# Side-chain replacements in a minibinder against a Rhodanobacter repair endonuclease

The target was the very short patch repair endonuclease of *Rhodanobacter*. Its site combined a helix near the N terminus with an aromatic patch bordered by basic residues.

Target sequence: MADTLSREQRSMAMSRIRSRDTTPELLVRRAFWSEGLRFRLHARNLPGRPDIVLRRWNAAVFVHGCFWHRHEGCPLFRLPATRPEFWEPKLQANQRRDARAIHELSEAGWRVLVVWECALKWDVEVAGAQAVSWIRRQSGSAELLRSGSSIVMNPLVPES

Starting 64-residue binder: MKLVDNFSKEELIIIFLSLRRFLKRNGPDDFYKEAEKVDPEEIPEEWYEGIEIYLRMILSFINQ

This is the structural model for those sequences.
Amino acid sequence: MADTLSREQRSMAMSRIRSRDTTPELLVRRAFWSEGLRFRLHARNLPGRPDIVLRRWNAAVFVHGCFWHRHEGCPLFRLPATRPEFWEPKLQANQRRDARAIHELSEAGWRVLVVWECALKWDVEVAGAQAVSWIRRQSGSAELLRSGSSIVMNPLVPES
Amino acid sequence: MKLVDNFSKEELIIIFLSLRRFLKRNGPDDFYKEAEKVDPEEIPEEWYEGIEIYLRMILSFINQ
């Protein structure tokens, strides 16, 4: 794939950057809003500071960039070749911090959904619909990710 | 050719500051703390890779 951007692609990228409208979290919020779900953003008093909180549904939602949260086995995660000693410890520490936050939220009675960037990139409408369904079904903690050519939902709490 | 090659130095500074804000809000604190130490006029090599990753994310969602 050529990495040369058209004039319009450059302009749209810079427009999003200047307007601070750059996160995949917005896509999830849009899906929730369009389905009539009510939520609060950036709950600072909860473990891990979930991106979206739906108190009526006892749900805390994280929208994770696959690189920044070290999504193991995902095509969107690749340890950089340049200075891996800078990146690898921080990525691993973040991965452990994520696991701790999910555990603490579960201990406090919250249901946790992790929506991975790869799911949103693959099919935003399907990923959004599955996230809404998860909220409404009151299912246990899960993650939503791309697996091959489909979007899947896996339980987050692995067997001990 | 990398995505960063499409932008001027002035634009890359703006993009880096956007990445720094993104990390503060949506990324791990350790990355934000490291990004906070960077002089945007002298972006080190590892952060050009960070910018590249960030740009790929933004561009993938612009077309949806």

All structures and binding outcomes were predicted, and none was tested by experiment. Each mutant was made from the best design so far, the incumbent. Replacements always refer to the binder, and target residues are identified as such.

## p.Leu19Tyr/p.Glu52Met/p.Ile62Leu

Leu19 touched target Trp68, Glu52 lay near target Asp3, and Ile62 met target Met12 and Ala13. Computed against the incumbent, this mutant was flat for binding. Tyr19 kept its partner, Met52 exchanged a like-charge pairing for packing against target Asp3 and Leu5, and Leu62 retained only target Met12. Gains and losses may have cancelled.

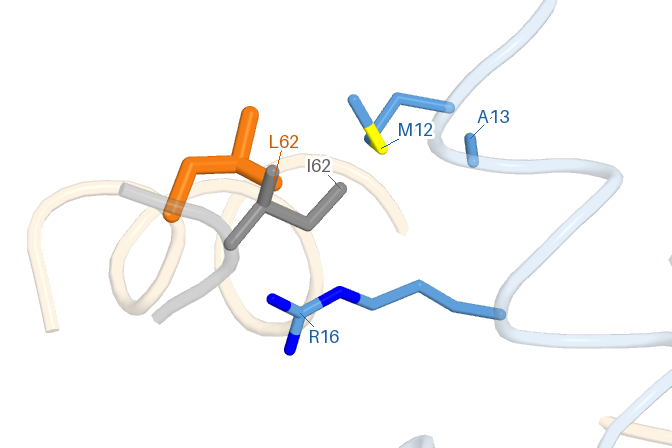
Binder p.Ile62Leu (old side chain gray, new orange) beside target Met12, Ala13 and Arg16 (blue). The close-ups each come from a single predicted structure, whose polar contacts are dashed; the text goes by what most predictions agree on, which may be fewer bonds.

## p.Asn26Glu

Asn26, in helix 1, grazed target Thr23, Glu25, Asp51 and His69. The replacement left the binder's predicted hold as it was. Glu26 approached the like charge of target Glu25, apparently at little cost.

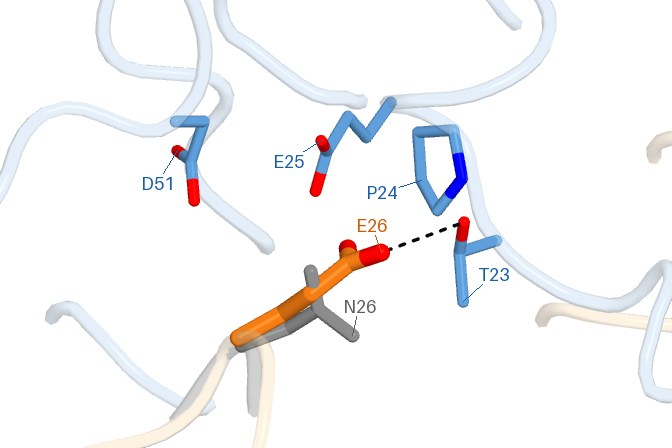
p.Asn26Glu beside target Thr23, Glu25 and Asp51.

## p.Leu23Lys

Leu23, in helix 1, rested against target Trp68. Once lysine was introduced, the modelled interaction weakened sharply. Lys23 still reached the ring, but contacts elsewhere disappeared, including that of binder Trp47 with target Trp87. A charge in this hydrophobic patch probably disturbed the wider fit.

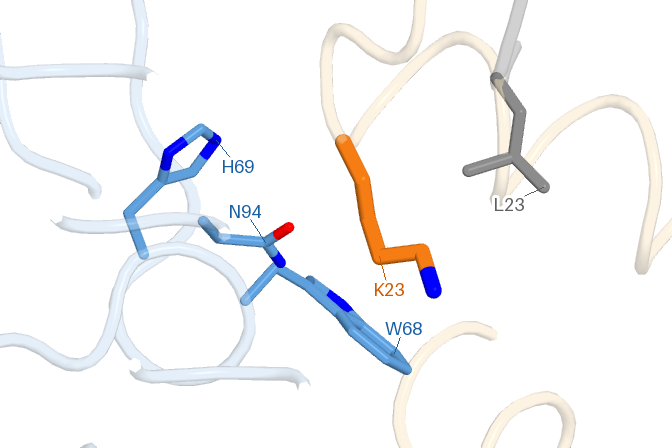
p.Leu23Lys near target Trp68, His69 and Asn94, with the old binder superimposed on the new pose.

## p.Glu11His

Glu11, in helix 1, formed a salt bridge with target Arg10 and touched target Met14. The binder with histidine matched the incumbent in predicted binding. His11 kept only the methionine contact, suggesting that the bridge was dispensable.

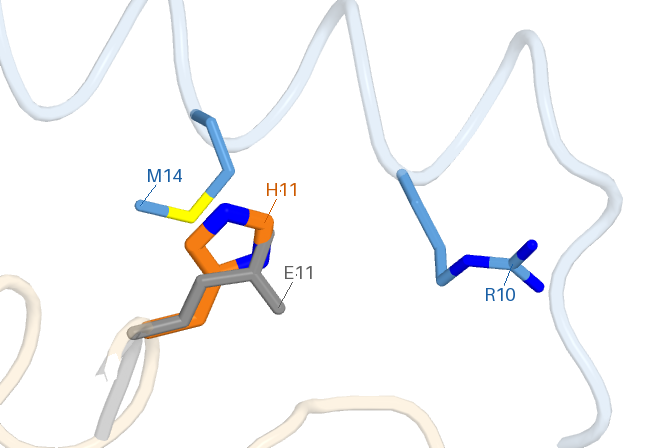
p.Glu11His beside target Arg10 and Met14.

## p.Phe31Gln

Phe31, in helix 2, sat among target Trp68, Trp87, Lys90 and Leu91. As a result of the replacement, predicted affinity decreased. Gln31 lost target Leu91 and hydrogen-bonded to target Asn94, probably a poor return for giving up a large nonpolar surface.

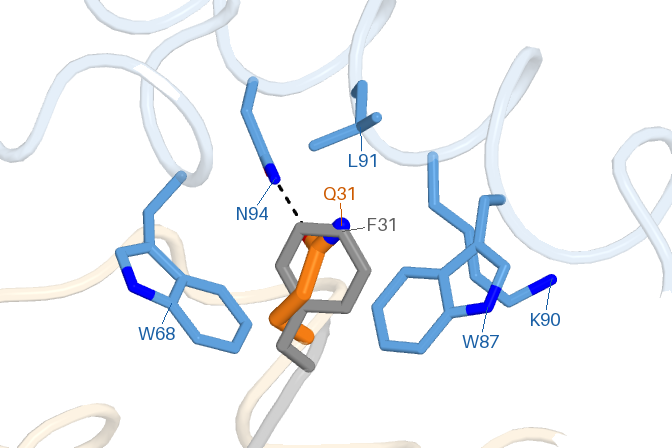
p.Phe31Gln among target Trp68, Trp87, Leu91 and Asn94.

## p.Glu11Gln

Glu11, the partner of target Arg10 and Met14, became its neutral amide. The computed outcome was flat for binding. Like histidine, glutamine preserved the packing without the salt bridge, again implying that the charge mattered little.

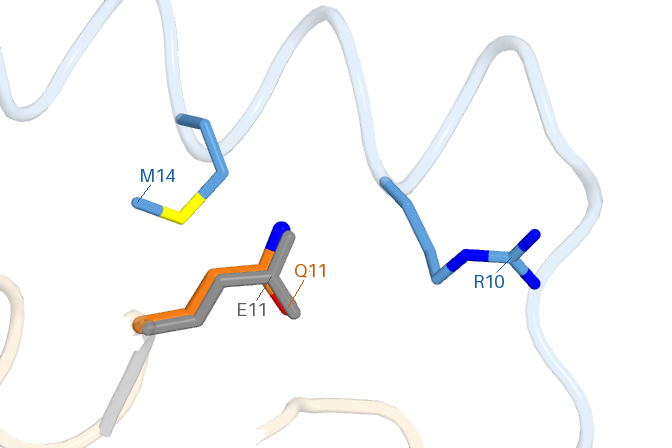
p.Glu11Gln beside target Arg10 and Met14.

## p.Leu23Val/p.Glu49Ala

Leu23 contacted target Trp68, while Glu49, in helix 3, lay against target Pro80 and Thr82. Shortening both left the predicted hold unchanged. Ala49 scarcely reached the target, whereas Val23 maintained the tryptophan contact and, unlike lysine, was presumably tolerated for being nonpolar.

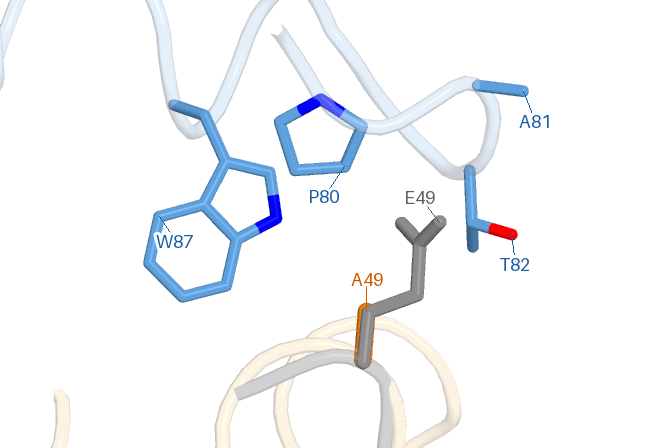
p.Glu49Ala beside target Pro80, Thr82 and Trp87.

## p.Asn6Gln/p.Ile14Glu

Loop residue Asn6 hydrogen-bonded to the backbone of target Asp3 and Leu5, and Ile14, in helix 1, touched target Met14. Once both replacements were introduced, the modelled interaction strengthened, and this mutant became the incumbent. Gln6 preserved those bonds, while Glu14 kept the packing and added a salt bridge to target Arg18. That bridge is a plausible cause, although neither replacement was tested alone.

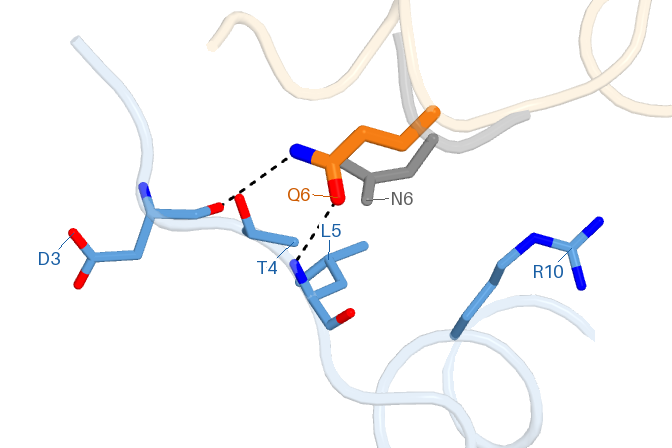
p.Asn6Gln beside target Asp3, Thr4, Leu5 and Arg10.

## p.Gln6Ser/p.Glu49Phe

Gln6 hydrogen-bonded to target Asp3 and Leu5, and Glu49 to target Ala81 and Thr82. The binder with both replacements was predicted to match the incumbent. Those bonds vanished, but Ser6 lay against target Leu5 and Arg10, and Phe49 against target Phe67, Pro80 and Trp87. Packing may have compensated.

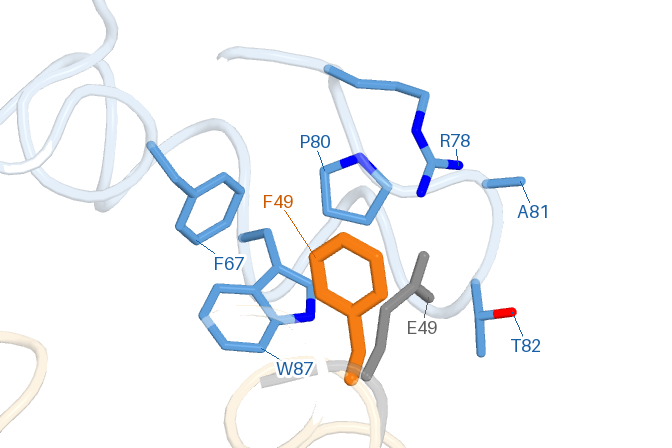
p.Glu49Phe among target Phe67, Pro80 and Trp87.

## p.Arg25Ala

Arg25, in helix 1, had no persistent target partner in the incumbent. After its truncation, predicted affinity held. Ala25 only brushed target Asp51, and there had probably been little to lose.

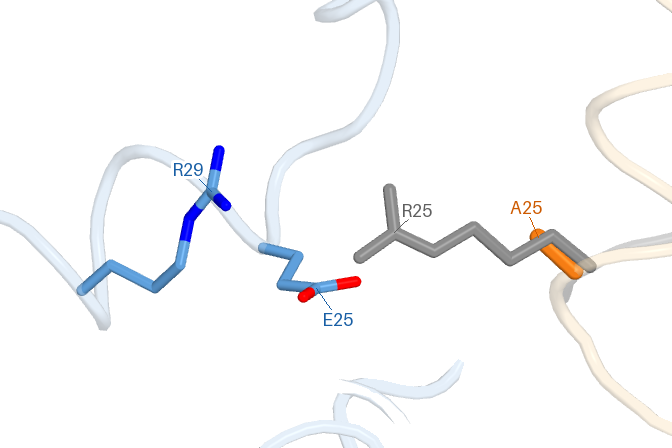
p.Arg25Ala near target Glu25 and Arg29.

## p.Ile15Tyr/p.Leu23Met

In helix 1, Ile15 touched target Met14 and Ile17, and Leu23 touched target Trp68. Computed against the incumbent, the pair was negative for binding. Both positions kept their partners, but binder Phe7 lost target Met14 and binder Phe31 lost target Trp68. The new side chains may have displaced their neighbours.

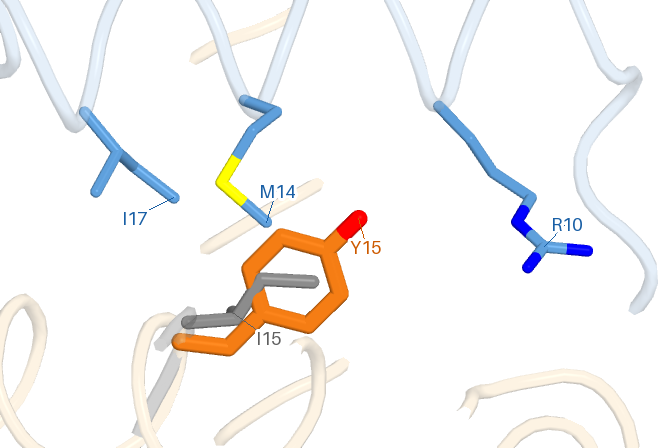
p.Ile15Tyr beside target Arg10, Met14 and Ile17.

## p.Met57Tyr/p.Ile62Glu

Met57, in helix 3, met target Pro24, while Ile62, in the C-terminal loop, contacted target Met12, Ala13 and Arg16. The replacements left the predicted hold looser. Tyr57 additionally reached target Thr22, Gly65, Trp68 and Glu117, but Glu62 merely skimmed target Gln9. Lost isoleucine packing or crowding by tyrosine could have been responsible.

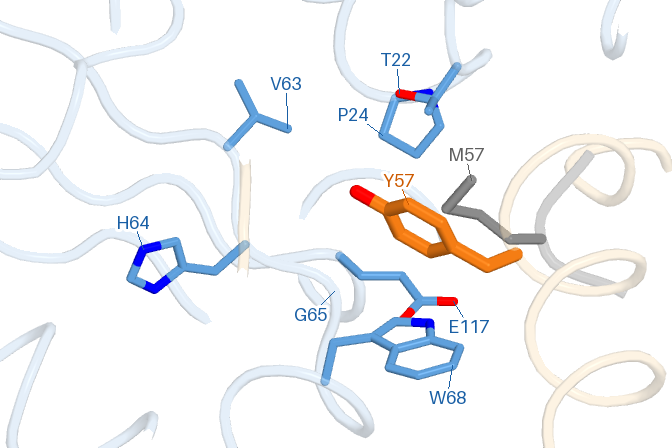
p.Met57Tyr among target Thr22, Pro24, Trp68 and Glu117.

## p.Met1Gln/p.Asn26Ser

The backbones of binder Met1 and Asn26 hydrogen-bonded to target Ala2 and His69, respectively. With both replaced, the modelled interaction persisted unaltered. Gln1 and Ser26 made only glancing contacts, suggesting that neither bond was essential.

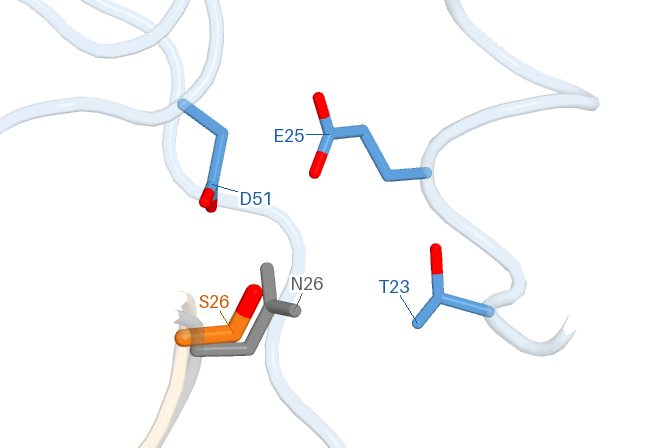
p.Asn26Ser near target Thr23, Glu25 and Asp51.

## p.Met1Ser/p.Leu23Met

Binder Met1 bonded to target Ala2, and Leu23 leaned on target Trp68. The binder with these replacements equalled the incumbent in predicted binding. The Ser1 backbone bonded to target Asp3, and Met23 kept the tryptophan contact. This tolerance pointed to Tyr15 as the likelier liability in p.Ile15Tyr/p.Leu23Met.

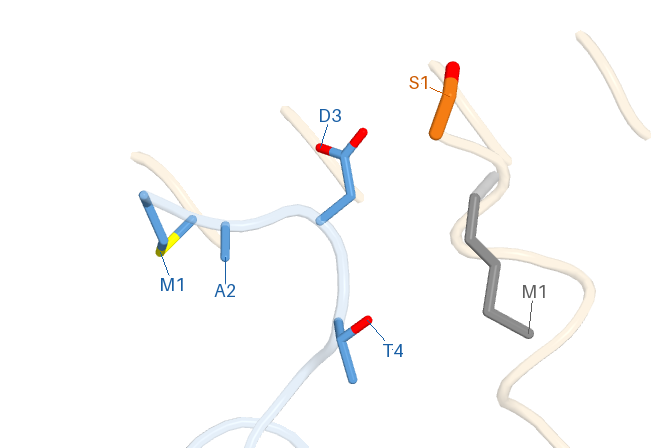
p.Met1Ser beside target Met1, Ala2, Asp3 and Thr4.

## p.Pro28Leu

Pro28, in the loop between helices 1 and 2, touched target Asn94. As a result of the replacement, predicted affinity increased, and Leu28 was carried forward. It settled against target Trp68 and His69, probably extending the hydrophobic cover of the aromatic patch.

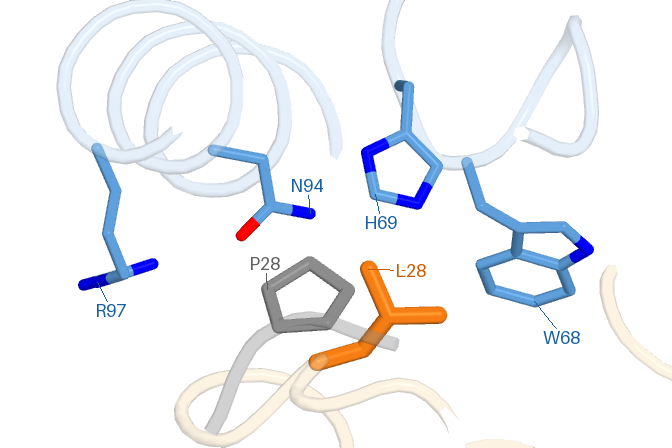
p.Pro28Leu beside target Trp68, His69 and Asn94.

## p.Asn26Glu/p.Phe31Leu/p.Leu59Phe

Asn26 lay loosely near target Asp51 and His69, Phe31 occupied the aromatic patch, and Leu59, in helix 3, touched target Leu5. The computed outcome was positive for binding, and all three replacements entered the incumbent. Glu26 hydrogen-bonded to target His69 despite the nearby aspartate, Leu31 kept the aromatic contacts but lost target Leu91, and Phe59 added target Gln9 and Ala13. The new bond and longer reach may have helped, but their contributions were not separated.

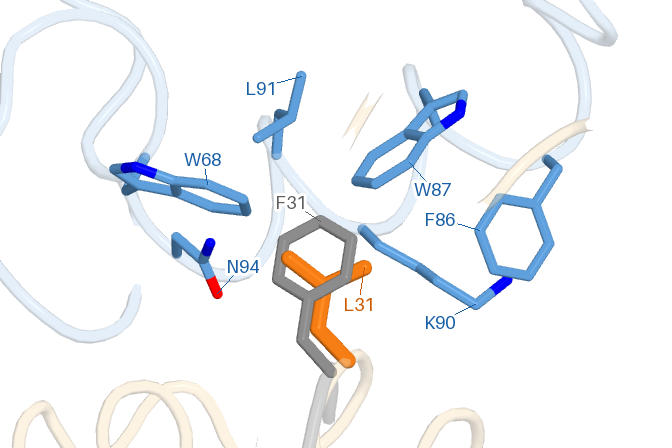
p.Phe31Leu among target Trp68, Phe86, Trp87 and Lys90.

## p.Leu19Phe/p.Leu23Ile/p.Ile62Lys

Leu19 and Leu23 contacted target Trp68, and Ile62 rested on target Met12 and Ala13. The replacements loosened the predicted hold. Phe19 and Ile23 stayed on the tryptophan, whereas Lys62 only grazed target Arg16. As with glutamate, lost packing at position 62 was a plausible but unisolated cause.

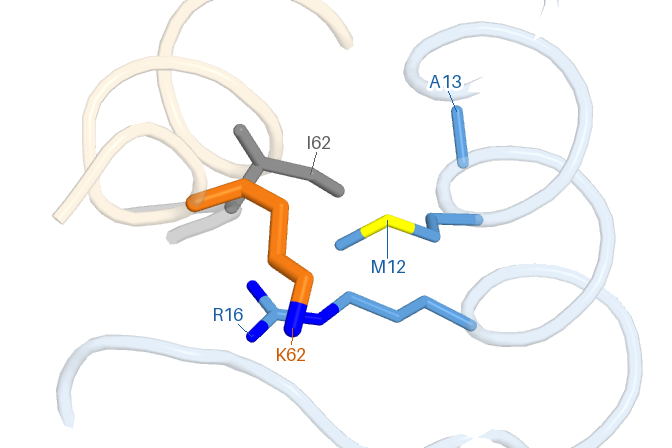
p.Ile62Lys beside target Met12, Ala13 and Arg16.

## The resulting design and the target's preferences

The best design carried p.Asn6Gln/p.Ile14Glu/p.Asn26Glu/p.Pro28Leu/p.Phe31Leu/p.Leu59Phe. It was predicted to bind far better than the starting binder, with a confidently modelled interface.

Final sequence: MKLVDQFSKEELIEIFLSLRRFLKREGLDDLYKEAEKVDPEEIPEEWYEGIEIYLRMIFSFINQ

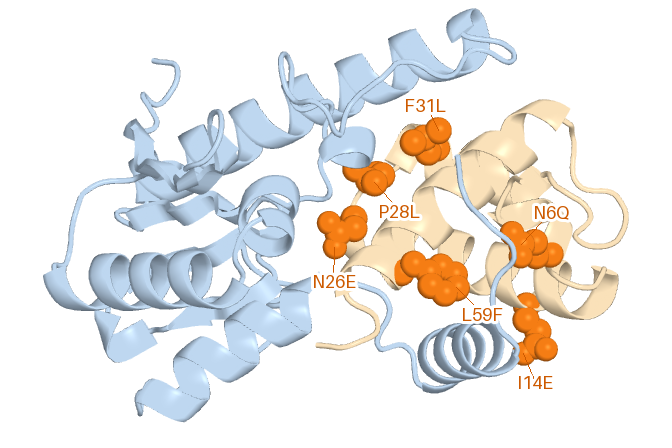
The final complex, with the target pale blue, the binder pale orange and the replaced side chains as orange spheres.

The predictions favored hydrophobic cover of target Trp68, Phe86 and Trp87, supplied by binder positions 19, 22, 23, 28, 31 and 47. Leucine at 28 was the only gain traced to a single replacement. Position 23 accepted leucine, valine or methionine, and position 31 phenylalanine or leucine. Binder Phe7, Ile15, Ile58, Phe59 and Ile62 formed a second nonpolar surface against the target's N-terminal region, while Phe61 lay among target Pro24, Leu27 and Leu120.

Around these surfaces, the favored combinations included Gln6 bonding to the target backbone, Glu14 pairing with target Arg18, and Glu26 bonding to target His69. Binder positions 1, 11, 25 and 49 were permissive. The predictions argued most directly against lysine at 23 and glutamine at 31, and more tentatively against tyrosine at 15 or a charged residue at 62.